Scientist: The target is an ACT domain-containing protein from Rhodobacterales: MTSRVRDGQEMIRQMAPKLLPGRFVFRTISDPDEAARLLPLAQASFREAEGLSLILEARPEDRDAFRQITLEVHSALDGVGLSAAVTSELAAREIPVNLVAANHHDHIFVPEHLAEFACDALLRFSRAAGAGTEKD

The starting antibody Fv, numbered sequentially along each chain, is: VH: EVQLVQSGAEVKKPGSSVKVSCKASGYTFIKHYMHWVRQAPGQGLEWIGEIYPHKGDTKYNQKFKDRATLTVDKSTSTAYMELSSLRSEDTAVYYCARGGHKGLTSLLDVWGQGTLVTVSS VL: DIQMTQSPSSVSASVGDRVTITCKASQSIDFELAWYQQKPGKSPKLLIYKVGHRASGVPSRFSDSGSGTDFTLTISSLQPEDFATYFCQQTAYSPLTFGGGTKVEIK

In silico complex, binder last:
């Protein structure tokens, strides 16, 4: 059983970003019957004033799909620094990020066409933290 | 500043082909989709297709799939749209447009100046 | 293909008027809608996307609302530079499709 990592620099060093298969879309469903039908299919859900926001598997015809990168480090919910470091690193490369902080891992969703760029950037960022070198 | 500069107007005969160029500058060409949209005189906008320069992946409106070809030259940051078997109905202004406002590939945030293609006998 | 039905096709208005343009999708597109402005002889310009998100430099007098199939663009106090044709676009599905346009003219 892997203990949770709480130190920000250690979390960056251990983050082990993994680009998962599958394409996802963010939808907000205002029709209650449609929301109830789609909820069991969702990767995640959040209740908002506009309706039920869902992360759903994209269909082939869907546009603006996202890819999921899971940070495989077992992060603590009360730990600090990882989310800020990851989002700052990707923002510096003009890659939008949507973060989901789950109980065991942080997950990020990035535009699918930028996903390989994002994953490569995080891998380099993690290695630079481990080596003590400036990131490139 | 982000710019898309298109090739000049063309007059074509029915049955021929046209190839319109779109030179991009001011941004990372391979990180954004390039779209092509046309507008017949006094009409609305019609999407032709898109290309992702990094991988060369294309998607076409089914209406144009057999006649339109989208390509890029990454070394010159230039996109091309070729339309074959031209008809009088193909008379339109053809626009290139960058997709990728805030990473949203379907948002056409920068447009070229347009290229008038006139098809007449 | 998703049809985008835009109305009215034209509207005559005076500077300072409130202008409302509607756009209806043939099936739900959630919030995946964009609005463009096109002045005569010019390329379209992105105004608003994903309902409520103004593009950089777009004045606050431009706003939109809606979800699912019914959407509205509002210009709260029309200015001389706002006389143009406006298009909606669904961004949810391929092929991308546009409304037929609404020409806003000087009364």
């Amino acid at each position: 059983m892997t203990s949770r990592v709480r130190d920000g620099q250690e979390m960056i060093r251990q983050m082990a970003p993994k680009l998962l298969p599958g394409r996802f879309v963010f939808r907000t469903i205002s029709d209650p019957d449609e929301a109830a039908r789609l909820l069991p299919l969702a990767q995640a859900s959040f209740r908002e004033a506009e309706g039920l926001s869902l992360i759903l598997e994209a269909r082939p015809e869907d546009r603006d799909a996202f890819r999921q990168i899971t940070l495989e480090v077992h992060s603590a919910l009360d730990g600090v620094g990882l989310s800020a470091a990851v989002t700052s690193e990707l923002a510096a490369r003009e890659i939008p990020v949507n973060l989901v902080a789950a109980n065991h891992h942080d997950h990020i969703f990035v535009p699918e066409h930028l996903a390989e760029f994002a994953c490569d950037a995080l891998l380099r960022f993690s290695r630079a933290a481990g080596a003590g070198t400036e990131k490139d | 500043e982000v710019q898309l500069v298109q090739s000049g107007a063309e007059v074509k005969k029915p049955g021929s082909s046209v190839k319109v160029s779109c030179k991009a500058s001011g941004y990372t060409f391979i990180k954004h989709y390039m779209h092509w949209v046309r507008q017949a005189p006094g009409q609305g906008l019609e999407w032709i297709g898109e290309i992702y320069p990094h991988k060369g992946d294309t998607k076409y409106n089914q209406k144009f799939k057999d006649r339109a070809t989208l390509t890029v030259d990454k070394s010159t940051s230039t996109a091309y749209m070729e339309l074959s078997s031209l008809r009088s109905e193909d008379t339109a202004v053809y626009y290139c447009a960058r997709g990728g406002h805030k990473g949203l590939t379907s948002l056409l945030d920068v447009w070229g100046q347009g290229t008038l293609v006139t098809v007449s006998s | 293909d998703i049809q985008m039905t835009q109305s009215p096709s034209s509207v005559s208005a005076s500077v300072g008027d409130r202008v409302t343009i509607t756009c209806k999708a043939s099936q739900s597109i959630d919030f995946e809608l964009a609005w463009y402005q096109q002045k005569p002889g010019k390329s379209p310009k992105l105004l608003i996307y994903k309902v409520g998100h103004r593009a950089s430099g777009v004045p606050s007098r431009f706003s939109d609302s809606g979800s699912g199939t019914d959407f509205t663009l509002t210009i709260s106090s029309l200015q001389p530079e706002d006389f143009a044709t406006y298009f909606c676009q669904q961004t949810a599905y391929s092929p991308l499709t546009f409304g037929g346009g609404t020409k806003v003219e000087i009364k």

Colleague: All the structures and binding effects we discuss are computed, and none is measured.

Scientist: What happens with heavy Y52N in CDR-H2 and light L96D in CDR-L3?

Colleague: Predicted binding is stronger, and this design becomes the incumbent. Light Leu96 only rests against target Arg63, whereas aspartate forms a salt bridge with it. Heavy Asn52 gives up the tyrosine's packing and hydrogen bond with target His113, and heavy Ser106 and light Ser94 lose their bonds to target Arg63. Heavy Leu104 gains contact with target Phe66. The new charge pair plausibly outweighs the losses, though neither edit is tested alone.

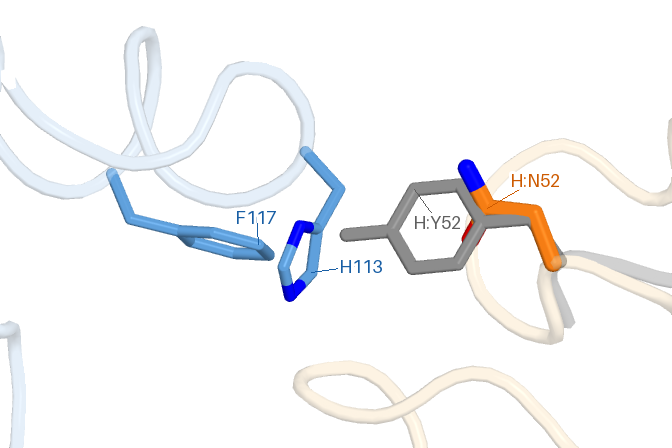
Heavy Y52N near target His113 and Phe117, with the old side chain gray, the new one orange and target residues blue. Each close-up shows one of several predicted models, with close polar atoms joined by dashes; the description keeps to bonds found in a majority of the models.

Scientist: What about heavy G100T and G103R, both in CDR-H3?

Colleague: That ranks far worse than the incumbent. Heavy position 100 makes no lasting target contact either way. Heavy Arg103 reaches target Phe66, while heavy Leu104 loses its hold on target Asp64 and Phe66. The arginine may displace its neighbour, or the loop may need glycine's flexibility.

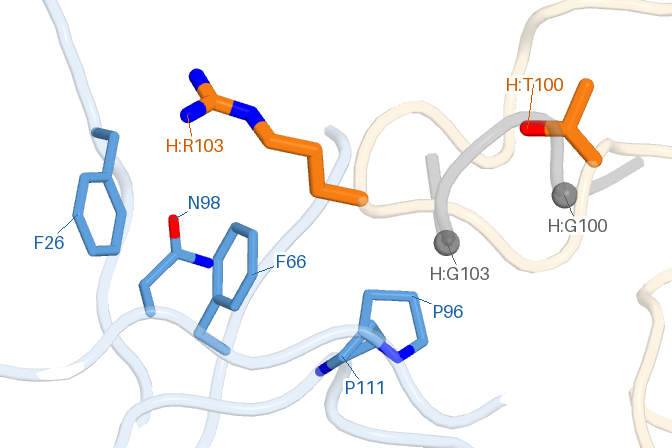
Heavy G103R and G100T, with target Phe66, Pro96 and Pro111.

Scientist: And light A92V with D96R in CDR-L3?

Colleague: It is a far poorer predicted binder. No reliable pose emerges, so the new contacts are unknown. In the incumbent, the backbone of light Ala92 hydrogen-bonds to target Arg27 and Arg63, and light Asp96 pairs with the latter. Reversing that charge could turn attraction into repulsion.

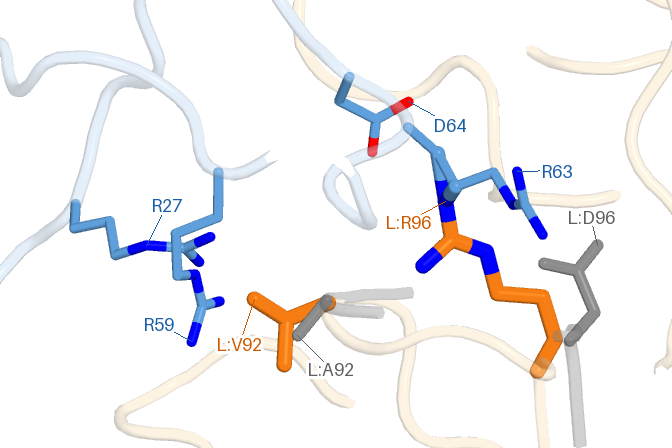
Light A92V and D96R, with target Arg27, Arg59, Arg63 and Asp64.

Scientist: How do heavy L104I and light Y93F fare?

Colleague: They underperform in silico. Isoleucine, which branches closer to the backbone, keeps contact with target Asp64 but misses Phe66. Light Phe93 lacks the hydroxyl that bonds tyrosine to target Arg59, and it also leaves target Asp62. Heavy Ser106 loses its hydrogen bonds to target Asp64. Either edit could be responsible.

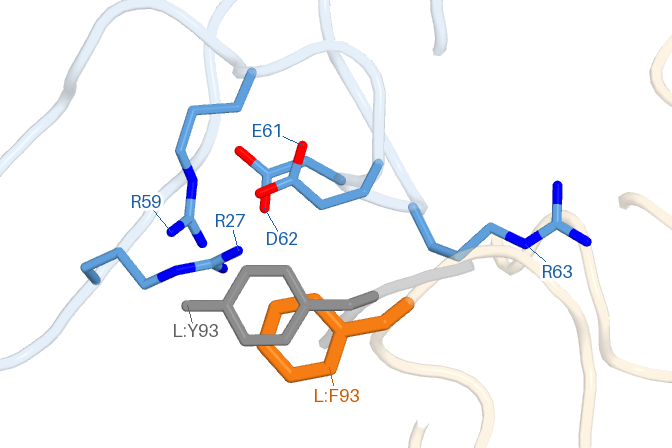
Light Y93F, with target Arg59, Glu61 and Asp62.

Scientist: Suppose the edits are light A92W and Y93R.

Colleague: Together they are expected to reduce affinity. Light Arg93 forms salt bridges with target Glu61 and Asp62, but replaces the hydrogen bond to target Arg59 with a nearby like charge. Light Trp92 lies against target Arg27 without alanine's backbone bonds. Those costs seem to exceed what the bridges offer.

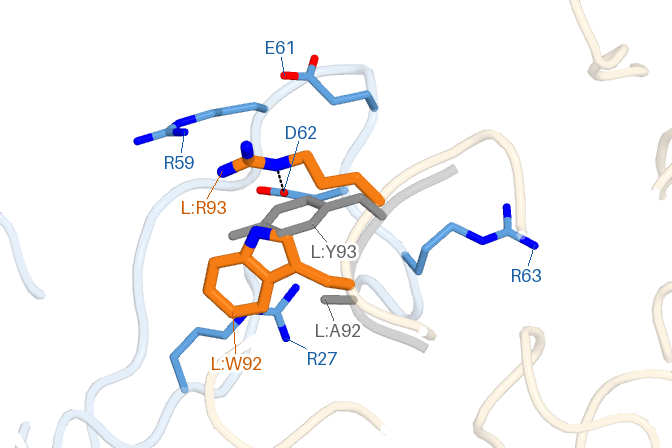
Light Y93R and A92W, with target Arg27, Arg59, Glu61 and Asp62.

Scientist: What does light F31H in CDR-L1 do alongside light D96Q?

Colleague: Predicted binding is much weaker. Light Phe31 sits against target Thr28, Ser30 and Glu50, whereas the smaller, more polar histidine finds no stable partner. Neutral light Gln96 still touches target Arg63 but cannot form a salt bridge. Two likely anchors go at once, so their shares are unclear.

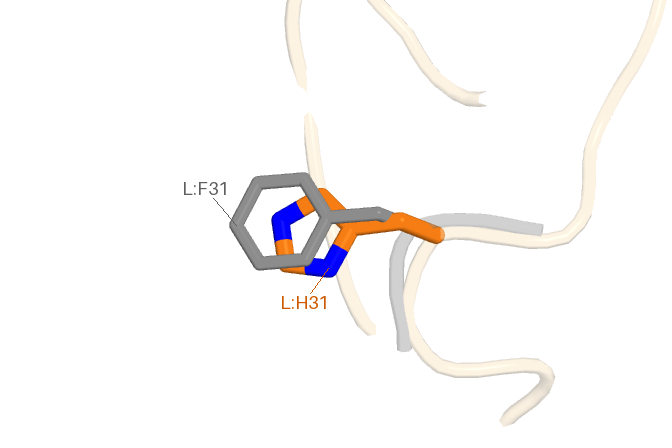
Light F31H, with the old binder overlaid on the new pose and no target residue near enough to draw.

Scientist: How about heavy T105H in CDR-H3 with light Y93H?

Colleague: This trial ranks better, so both edits join the incumbent. Heavy His105 keeps threonine's hydrogen bonds to target Asp64 but leaves target His113. Light His93 keeps the bond to target Arg59 and contact with Glu61, though not Asp62. Light Glu32 gains a salt bridge to target Arg27, which may help; the edited residues' own contacts do not explain the gain.

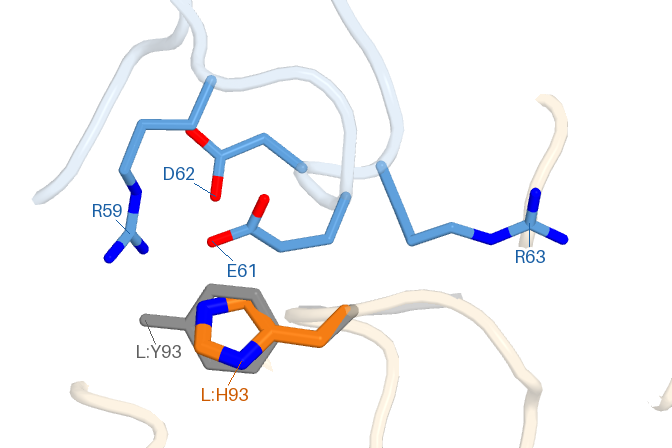
Light Y93H, with target Arg59, Glu61, Asp62 and Arg63.

Scientist: What comes of heavy K55R in CDR-H2 plus heavy G103I?

Colleague: The pair falls far below the new incumbent in silico. Heavy Arg55 preserves lysine's salt bridge to target Glu116. Heavy Ile103 presses against target Phe66 and Pro96, where glycine only grazes the surface, and heavy Leu104 loses target Phe66. This echoes the arginine at heavy 103, suggesting that bulk there crowds the loop.

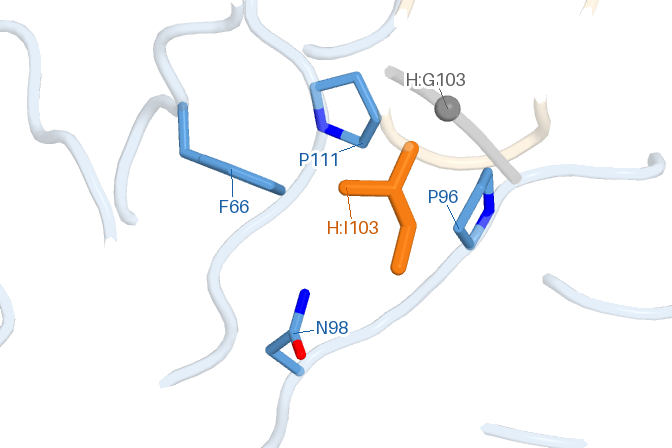
Heavy G103I, with target Phe66, Pro96, Asn98 and Pro111.

Scientist: And heavy L104Y with light A92L?

Colleague: Predicted binding is about the same, and the incumbent stays. Tyrosine covers target Asp64 and Phe66 as leucine does. Light Leu92 trades the backbone bond to target Arg27 for packing but, unlike tryptophan, keeps the one to target Arg63. A new salt bridge from light Lys50 to target Asp64 brings no evident net benefit.

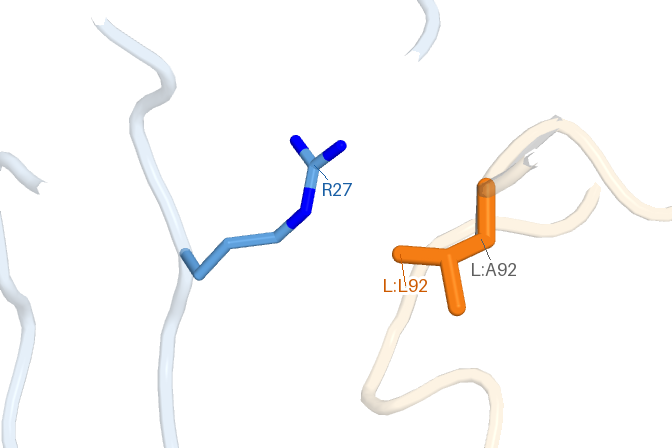
Light A92L, with target Arg27.

Scientist: What about heavy K102F in CDR-H3 and light E32Y in CDR-L1?

Colleague: They are expected to reduce affinity sharply. Heavy position 102 only skims target Pro96 with either side chain. Light Tyr32 gives up glutamate's salt bridge and packing with target Arg27 and merely brushes Phe26. The lost charge pair is a likely cause, although heavy Leu104 also slips off target Phe66.

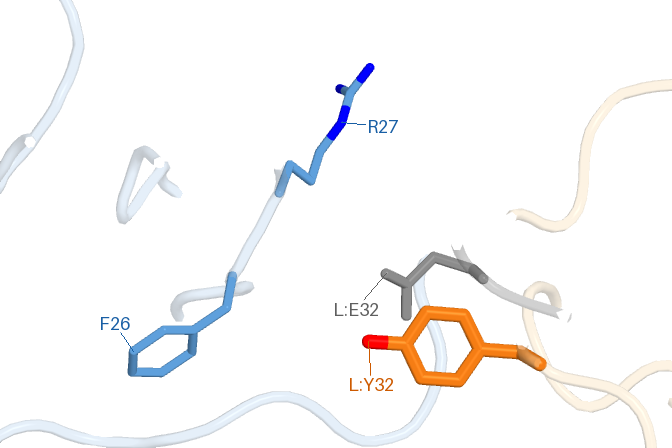
Light E32Y, with target Phe26 and Arg27.

Scientist: How does heavy K59Y in CDR-H2 do with light K50S in CDR-L2?

Colleague: It ranks much worse. Heavy Tyr59 removes a positive charge near target Arg63, light Ser50 loses a faint touch on target Phe26, and neither finds a steady partner. That hardly explains the drop. Contacts lost elsewhere, including heavy Leu104 with target Phe66 and light framework Ser67 with target Ser30, suggest a shifted fit.

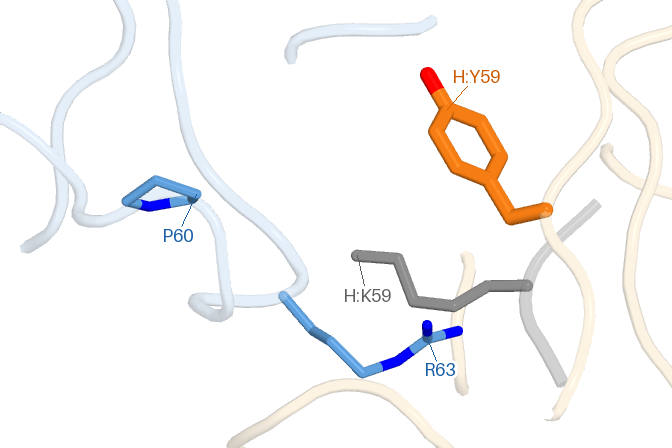
Heavy K59Y, with target Pro60 and Arg63.

Scientist: What follows from heavy Y33R in CDR-H1 and heavy L104G?

Colleague: The result is a poorer predicted binder. Heavy Arg33 lies against target His113 as tyrosine does. Heavy Gly104, with no side chain, loses target Phe66 and scarcely reaches Asp64, while light Glu32 lets go of target Arg27. New contacts from heavy His101 apparently fail to compensate.

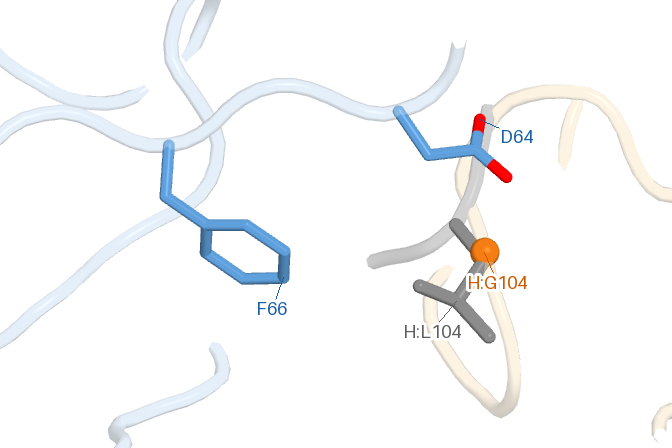
Heavy L104G, with target Asp64 and Phe66.

Scientist: And light H93V with S94D in CDR-L3?

Colleague: They rank about level with the incumbent and are not kept. Light Val93 still touches target Glu61 but cannot hydrogen-bond to Arg59 as histidine does. Light Asp94 retains the backbone bond to target Glu61 and adds a salt bridge to target Arg63. Gain and loss may cancel.

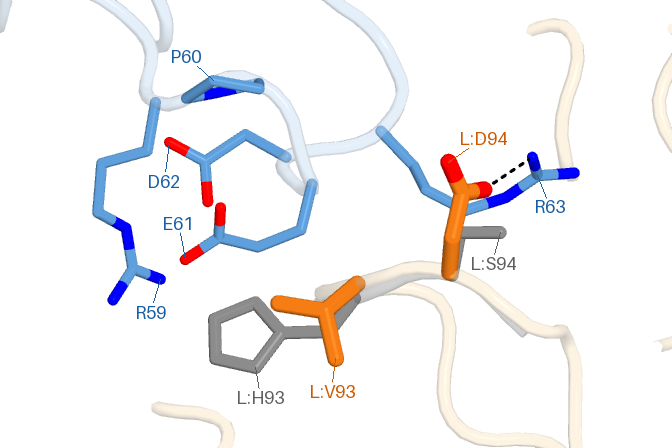
Light H93V and S94D, with target Arg59, Glu61 and Arg63.

Scientist: What do heavy K55Y and S106H do?

Colleague: Predicted binding is far weaker, and the pose is too uncertain to show new contacts. In the incumbent, heavy Lys55 pairs with target Glu116, and heavy Ser106 in CDR-H3 bonds to target Asp64 through backbone and side chain. Tyrosine lacks the charge and histidine may not fit in serine's place, but either explanation is an inference.

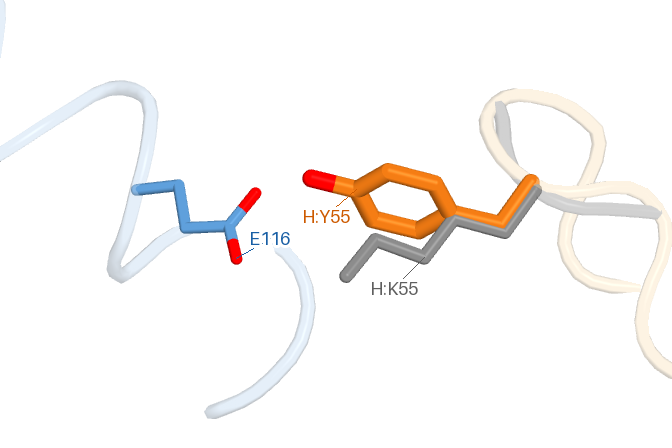
Heavy K55Y and target Glu116, with the variant overlaid on the earlier design's pose.

Scientist: How about heavy I30W and H35Q in CDR-H1?

Colleague: Expected affinity is essentially unchanged, so the incumbent stands. Heavy Trp30 adds target Leu114 to isoleucine's contact with Phe117, but heavy His54 loses that phenylalanine, perhaps an even exchange. Heavy position 35 hardly reaches target Arg63 with either residue.

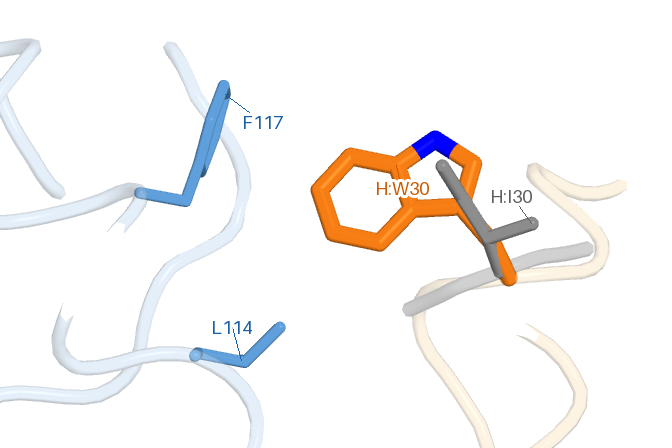
Heavy I30W, with target Leu114 and Phe117.

Scientist: Which design is best overall?

Colleague: The one carrying heavy Y52N and T105H with light Y93H and L96D. It ranks far better than the start and has a confidently predicted interface: VH: EVQLVQSGAEVKKPGSSVKVSCKASGYTFIKHYMHWVRQAPGQGLEWIGEINPHKGDTKYNQKFKDRATLTVDKSTSTAYMELSSLRSEDTAVYYCARGGHKGLHSLLDVWGQGTLVTVSS VL: DIQMTQSPSSVSASVGDRVTITCKASQSIDFELAWYQQKPGKSPKLLIYKVGHRASGVPSRFSDSGSGTDFTLTISSLQPEDFATYFCQQTAHSPDTFGGGTKVEIK

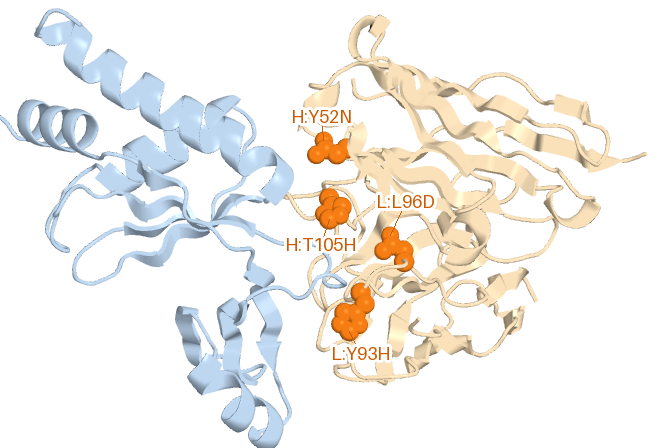
The whole final complex, with the target pale blue, the binder pale orange and side chains that differ from the start as orange spheres.

Scientist: So what does this target want from a binder?

Colleague: The edits come in pairs, so individual roles are inferred. The predictions favor acids at light 96 and 32, facing target Arg63 and Arg27, and a positive charge at heavy 55 for target Glu116. They favor phenylalanine at light 31, histidine at light 93 to hydrogen-bond with target Arg59, and a light 92 that keeps its backbone bond to target Arg63.

In CDR-H3, they favor glycine at heavy 103, leucine or tyrosine at heavy 104 against target Phe66, and hydrogen-bond donors at heavy 105 and 106 for target Asp64. Heavy 30, 31 and 33 cover the target helix bearing His113 and Phe117, where extra bulk at heavy 30 shows no advantage.

The predictions argue against crowding heavy 103 or giving up the charge pairs. Every modelled pose in which an edit pulls heavy 104 off target Phe66 ranks worse, even when new contacts appear elsewhere.